# Reading a minibinder's interface, one substitution at a time

An arginine on an exposed strand stood out at this site on NADH dehydrogenase [ubiquinone] 1 alpha subcomplex subunit 2, from Obtectomera, offering both a positive charge and a long side chain to pack against. Its partner was an 89-residue minibinder. All structures and binding effects here were computed, not measured.

Target sequence: MSVRLGGALKELRIHLCQTSKQSAGVREFIQKNYVNIKKENPNFPILIRECSGIQPRVWARYDKGVESSTPLTNLGANDVLSAIKQLIK

Starting binder: MIEKILEILRNYGFKVELLEPSPAGILYSVAIYKESGESVEDLMDRVVDVLKENGFDVEWEPEEIEGKEMAFLTVGPDDEFINFKIKEQ

Structure prediction before any mutation:
């Protein structure tokens, strides 16, 4: 699995609830993929931010502070990966 | 690494407890108790100062998520994440 981060994309922030069913795919995604993505992008900020009771969401920050986001609620881990890939294009 | 951080903070007089386990071992939730009259910024600045003094490469940031005020600490170089849940003593 190869994910290249950088260029106009400056930061990813992943919001999740540590325990809820709605965030289960996000937790699985992190468990399976985070280490490899970080190894491929060691200087790119990928922020994992847990907050009890929230709906999961990934935020992308680009040049000039422009941000976009995608909800991750009830997505499976592969769909989470796909959603993140859409933000990096 | 989390055990060392908590030991250091306790040695410097912070009252901290490790909360729920993280999904990937890279995200921890910690209750930290704020003294009366101390701001969240002052508390987290003290945490960062102590950890830097003890050799950790750390930064903290606030973020509001679904109306909840959070403080997030990042410990480099591997981006270990600690969510502080601020409590009053």
């Amino acid at each position: 699995m190869s994910v290249r981060l950088g260029g106009a994309l400056k930061e990813l922030r992943i919001h999740l609830c540590q325990t809820s069913k709605q965030s289960a795919g996000v937790r699985e995604f992190i468990q399976k993929n985070y280490v490899n993505i970080k190894k491929e992008n060691p200087n790119f900020p990928i922020l994992i931010r847990e907050c009890s009771g929230i709906q999961p969401r990934v935020w992308a920050r680009y040049d000039k502070g422009v941000e976009s986001s995608t909800p991750l609620t009830n997505l499976g881990a592969n769909d989470v990966l796909s959603a993140i890939k859409q933000l990096i294009k | 690494m989390i055990e060392k951080i908590l030991e250091i903070l306790r040695n410097y007089g912070f009252k901290v407890e490790l909360l729920e386990p993280s999904p990937a071992g890279i995200l921890y939730s910690v209750a930290i108790y704020k003294e009366s009259g101390e701001s969240v910024e002052d508390l987290m600045d003290r945490v960062v100062d102590v950890l830097k003094e003890n050799g950790f490469d750390v930064e903290w940031e606030p973020e509001e998520i679904e109306g909840k005020e959070m403080a997030f600490l990042t410990v480099g170089p591997d981006d270990e994440f600690i969510n502080f849940k601020i409590k009053e003593q």

That arginine was the target's R49. Each design made one substitution in the reference, meaning the best binder so far, and was compared with it.

## The basic patch around R49

Grafting E63D onto the reference greatly loosened its predicted grip. The binder's E63, on its third strand, had formed salt bridges with target R13 and R49 and a hydrogen bond with H15. Aspartate kept the charge but was one methylene shorter, and no reliable bound arrangement emerged, suggesting that reach mattered.

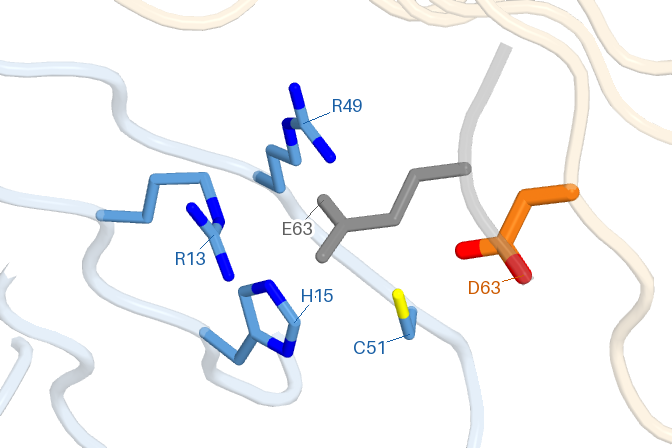
Binder substitution E63D beside target R13, H15, R49 and C51, with the old side chain gray, the new one orange and target residues blue. Only one of the repeated predictions is pictured each time, with dashes for its possible hydrogen bonds; some don't hold up in repeat predictions, and the text doesn't count them.

The binder with E63N was expected to bind far less avidly than the reference. Asparagine gave up both the length and the charge that had suited the target's arginines, and its placement was also uncertain. E63 stayed.

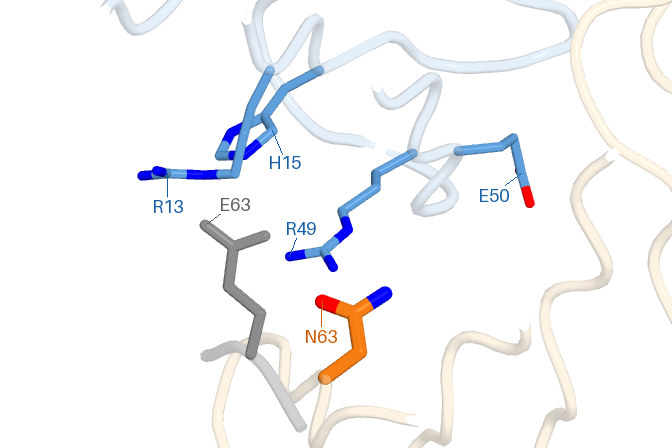
E63N laid onto the earlier design's pose, near target R13, H15, R49 and E50.

## The target's strands and adjoining loop

After L27M, the binder showed roughly the same predicted affinity as the reference. L27, on the binder's second strand, had packed against target I48 and E50. Flexible methionine preserved that packing and also reached L16, without an evident benefit, so leucine was kept.

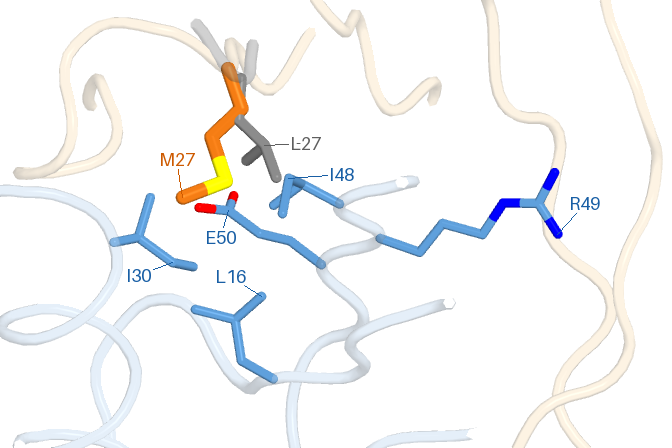
L27M among target L16, I30, I48, R49 and E50.

The design bearing L27I engaged the target about as tightly as the reference in the calculations. Isoleucine retained I48 but lost E50, while binder I65 lost its packing on target C51. The position seemed to tolerate some reshaping of an aliphatic side chain, but the substitution was not adopted.

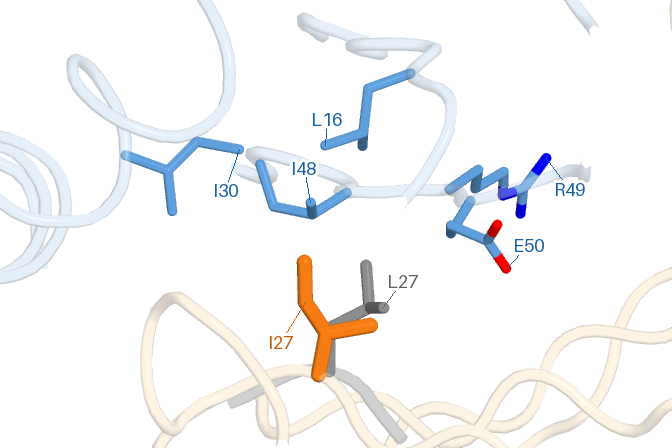
L27I with target L16, I30, I48, R49 and E50.

Introducing F72K sharply weakened the modelled hold on the target. The ring of F72, on the binder's fourth strand, had lain against target R49. Lysine removed that flat surface and put a positive charge near the arginine, either of which might explain why the complex could not be modelled with confidence.

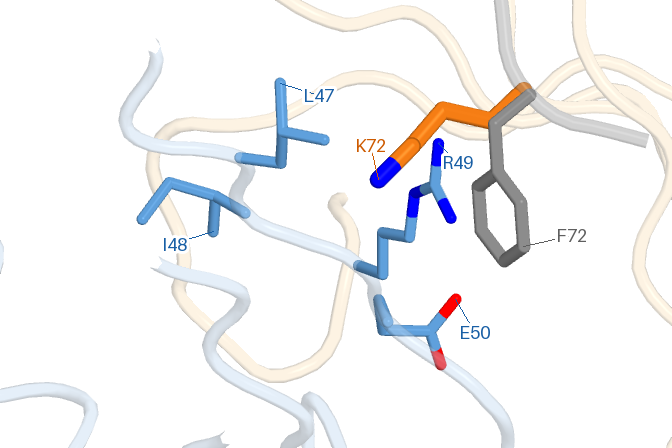
F72K superimposed on the earlier design's pose, beside target L47, I48, R49 and E50.

With P21I, the binder was predicted to bind about as avidly as the reference. The backbone of this binder loop proline had hydrogen-bonded to target Q18. Isoleucine only grazed Q18, while binder L27 gained packing against it, perhaps in compensation. Proline remained.

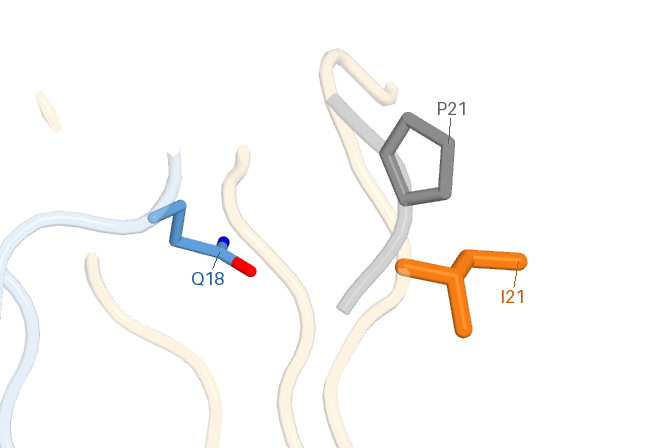
P21I next to target Q18.

F72E brought a large loss in computed affinity relative to the reference. Glutamate might have paired with target R49, yet no dependable pose replaced the original ring packing. Since both charges had fared badly, removal of the ring looked a likelier cause than repulsion alone.

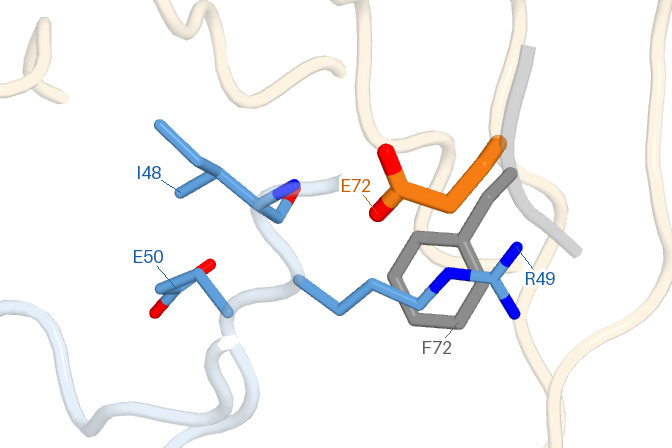
F72E near target I48, R49 and E50.

The binder bearing L27E was predicted to engage the target less tightly than the reference, and its bound position was unresolved. A carboxylate plausibly made a poor replacement for leucine between the target's nonpolar I48 and acidic E50.

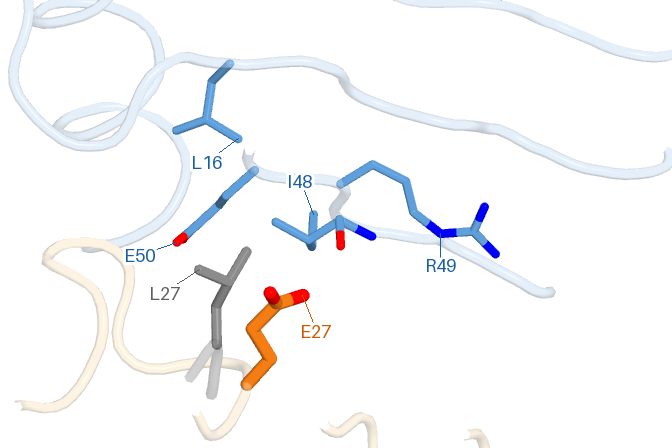
L27E alongside target L16, I48, R49 and E50.

## The helical face and its surroundings

Grafting P23I onto the reference improved its predicted grip. In the binder's loop, proline had packed on R27 of the target helix. Isoleucine kept that contact and extended to Q18 and I30, suggesting that a larger branched side chain covered this partly nonpolar surface better. This design became the reference.

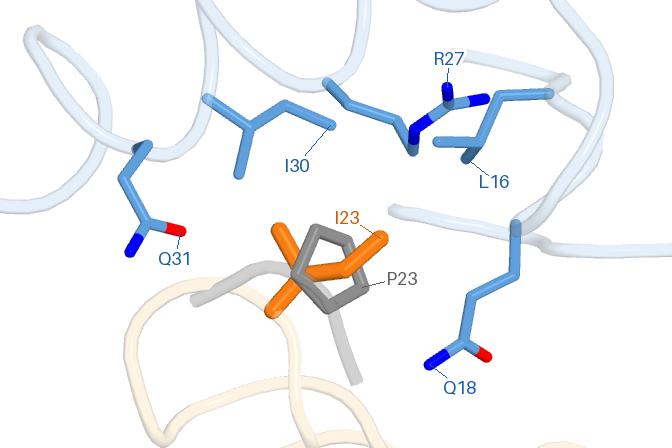
P23I with target L16, Q18, R27, I30 and Q31.

The binder with I26V was expected to match the new reference in avidity, more or less. I26, on the binder's second strand, had rested against target Y34. The smaller valine touched both Y34 and I30, so either branched hydrophobe appeared adequate. Isoleucine was retained.

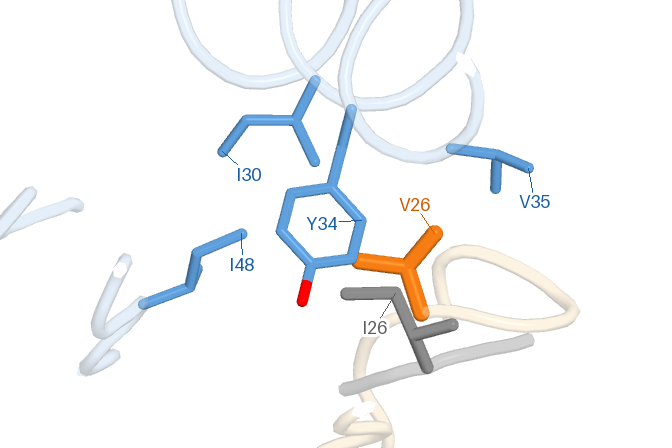
I26V facing target I30, Y34, V35 and I48.

After E20N, predicted affinity stayed near that of the reference. Glutamate and asparagine both packed against target Q18 from this binder loop position, so the negative charge seemed dispensable. The substitution was not carried forward.

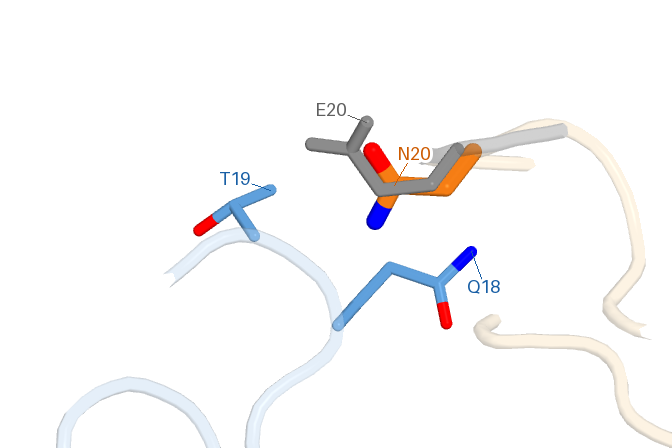
E20N beside target Q18 and T19.

## Around R49 and Q18

The design bearing F72L engaged the target far less tightly than the reference, according to the prediction. Leucine preserved the hydrophobic character of the side chain that had covered target R49, but gave no trustworthy pose. Together with the charged variants, this pointed to a need for the ring's size or flat face, which can stack against a guanidinium group.

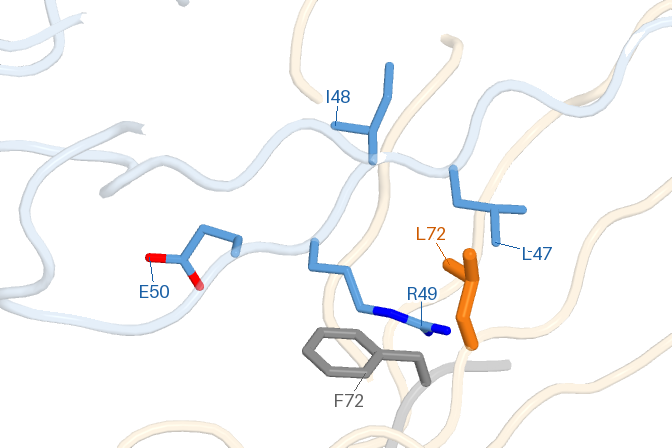
F72L near target L47, I48, R49 and E50.

Adding S22N to the reference strengthened its modelled hold. Both serine and asparagine at this binder loop position made only glancing contact with target Q18, so the contacts did not explain the gain. The design became the reference, now carrying P23I and S22N.

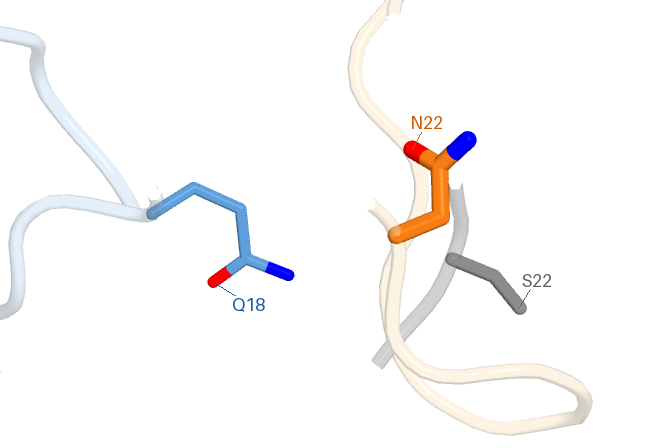
S22N next to target Q18.

## The hydrophobic surface around I48

With L27F, the binder was expected to bind much less avidly than the reference. Phenylalanine packed on target L16, I48 and E50, just as leucine did in this reference. Elsewhere, binder N22 gained a hydrogen bond to Q18, but binder N83 lost its bond to the backbone of E50. The rigid ring may have been too bulky for a space that accepted methionine and isoleucine.

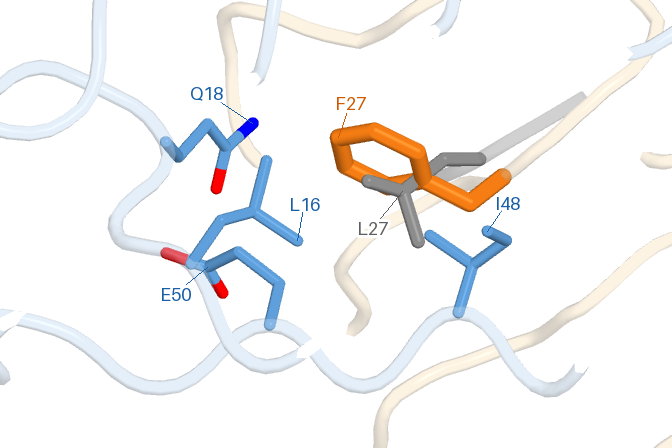
L27F among target L16, Q18, I48 and E50.

After F81Y, the binder showed a steep drop in predicted affinity. F81, on its fifth strand, had packed against target Y34, L47 and I48. Tyrosine kept those partners and added hydrogen bonds to Y34 and the backbone of I46. However, binder L27 lost its packing on E50, and binder E66 lost its bond to the backbone of Q55. Accommodating the hydroxyl may have shifted the binder at a cost the new bonds could not repay.

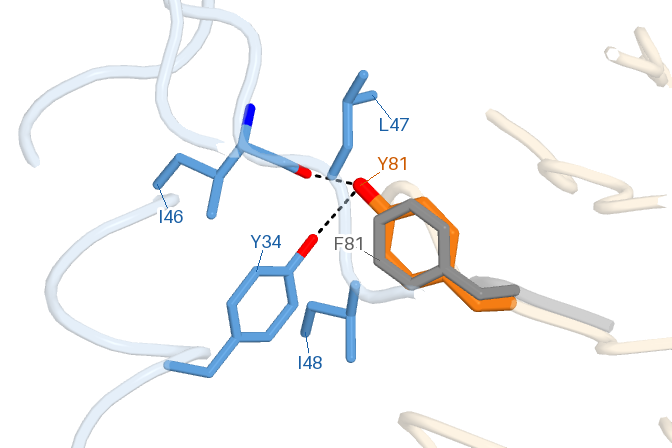
F81Y with target Y34, I46, L47 and I48.

## The binder's third and fifth strands

The binder bearing V58A was computed to engage the target less tightly than the reference. Neither residue at this third-strand position made a persistent target contact. Binder I26 lost its packing on target V35, while binder L27 gained packing on Q18. The effect was presumably indirect, perhaps because alanine supports a strand less well than valine. V58 stayed.

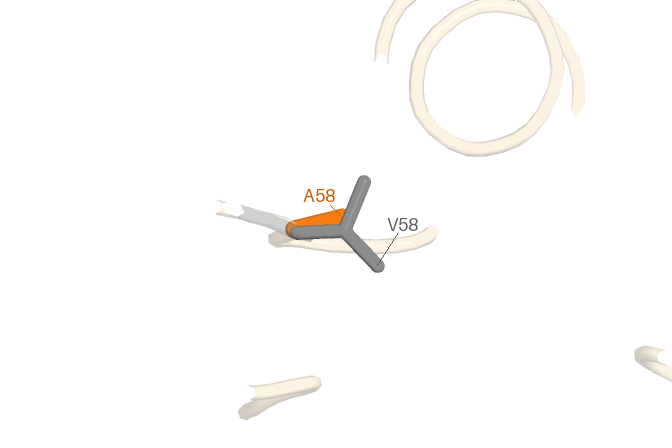
V58A in the binder, with no target residue close enough to be drawn.

Grafting K85H onto the reference tightened its predicted grip. On the binder's fifth strand, lysine had formed a salt bridge with target E50 and a hydrogen bond with S52. Histidine gave these up, instead hydrogen-bonding to E50 and packing against it. A compact, less flexible ring may have fitted this spot better. The substitution was kept.

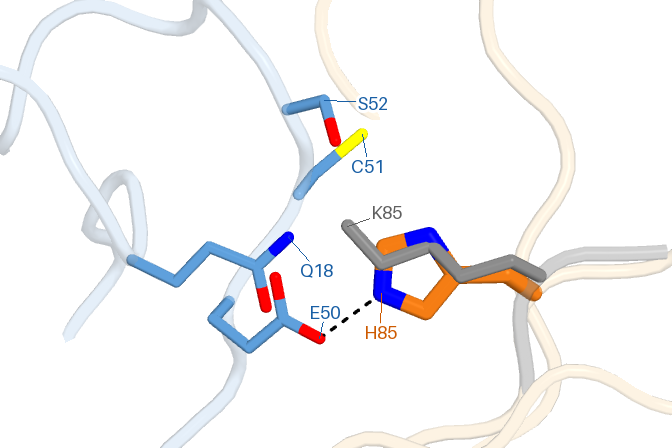
K85H near target Q18, E50, C51 and S52.

## What this target wants

The best design combined S22N, P23I and K85H. It was predicted to bind far better than the starting binder, through a confidently modelled interface.

Final binder: MIEKILEILRNYGFKVELLEPNIAGILYSVAIYKESGESVEDLMDRVVDVLKENGFDVEWEPEEIEGKEMAFLTVGPDDEFINFHIKEQ

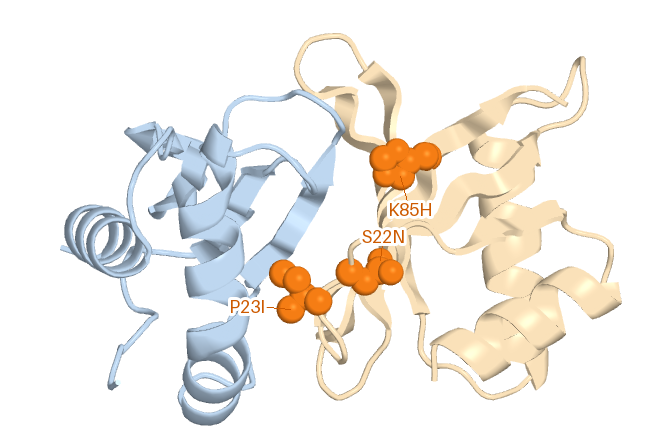
The whole final complex, with the target pale blue, the binder pale orange and side chains that differ from the start shown as orange spheres.

The predictions favored a full-length glutamate at binder position 63, reaching target R13, H15 and R49, and phenylalanine at 72 against R49. Around target I48, they favored phenylalanine at 81 and an aliphatic side chain at 27. Against the helix, isoleucine was preferred to proline at 23, and either isoleucine or valine served at 26. Histidine at 85 suited target E50, and asparagine at 22 helped for unclear reasons, while positions 20 and 21 tolerated the substitutions tried.

The predictions argued against shortening E63, replacing the F72 ring, placing an acid or aromatic ring at 27, adding a hydroxyl to F81, or trimming V58. Extra contacts alone were a poor guide to predicted affinity, especially when others were lost across the interface.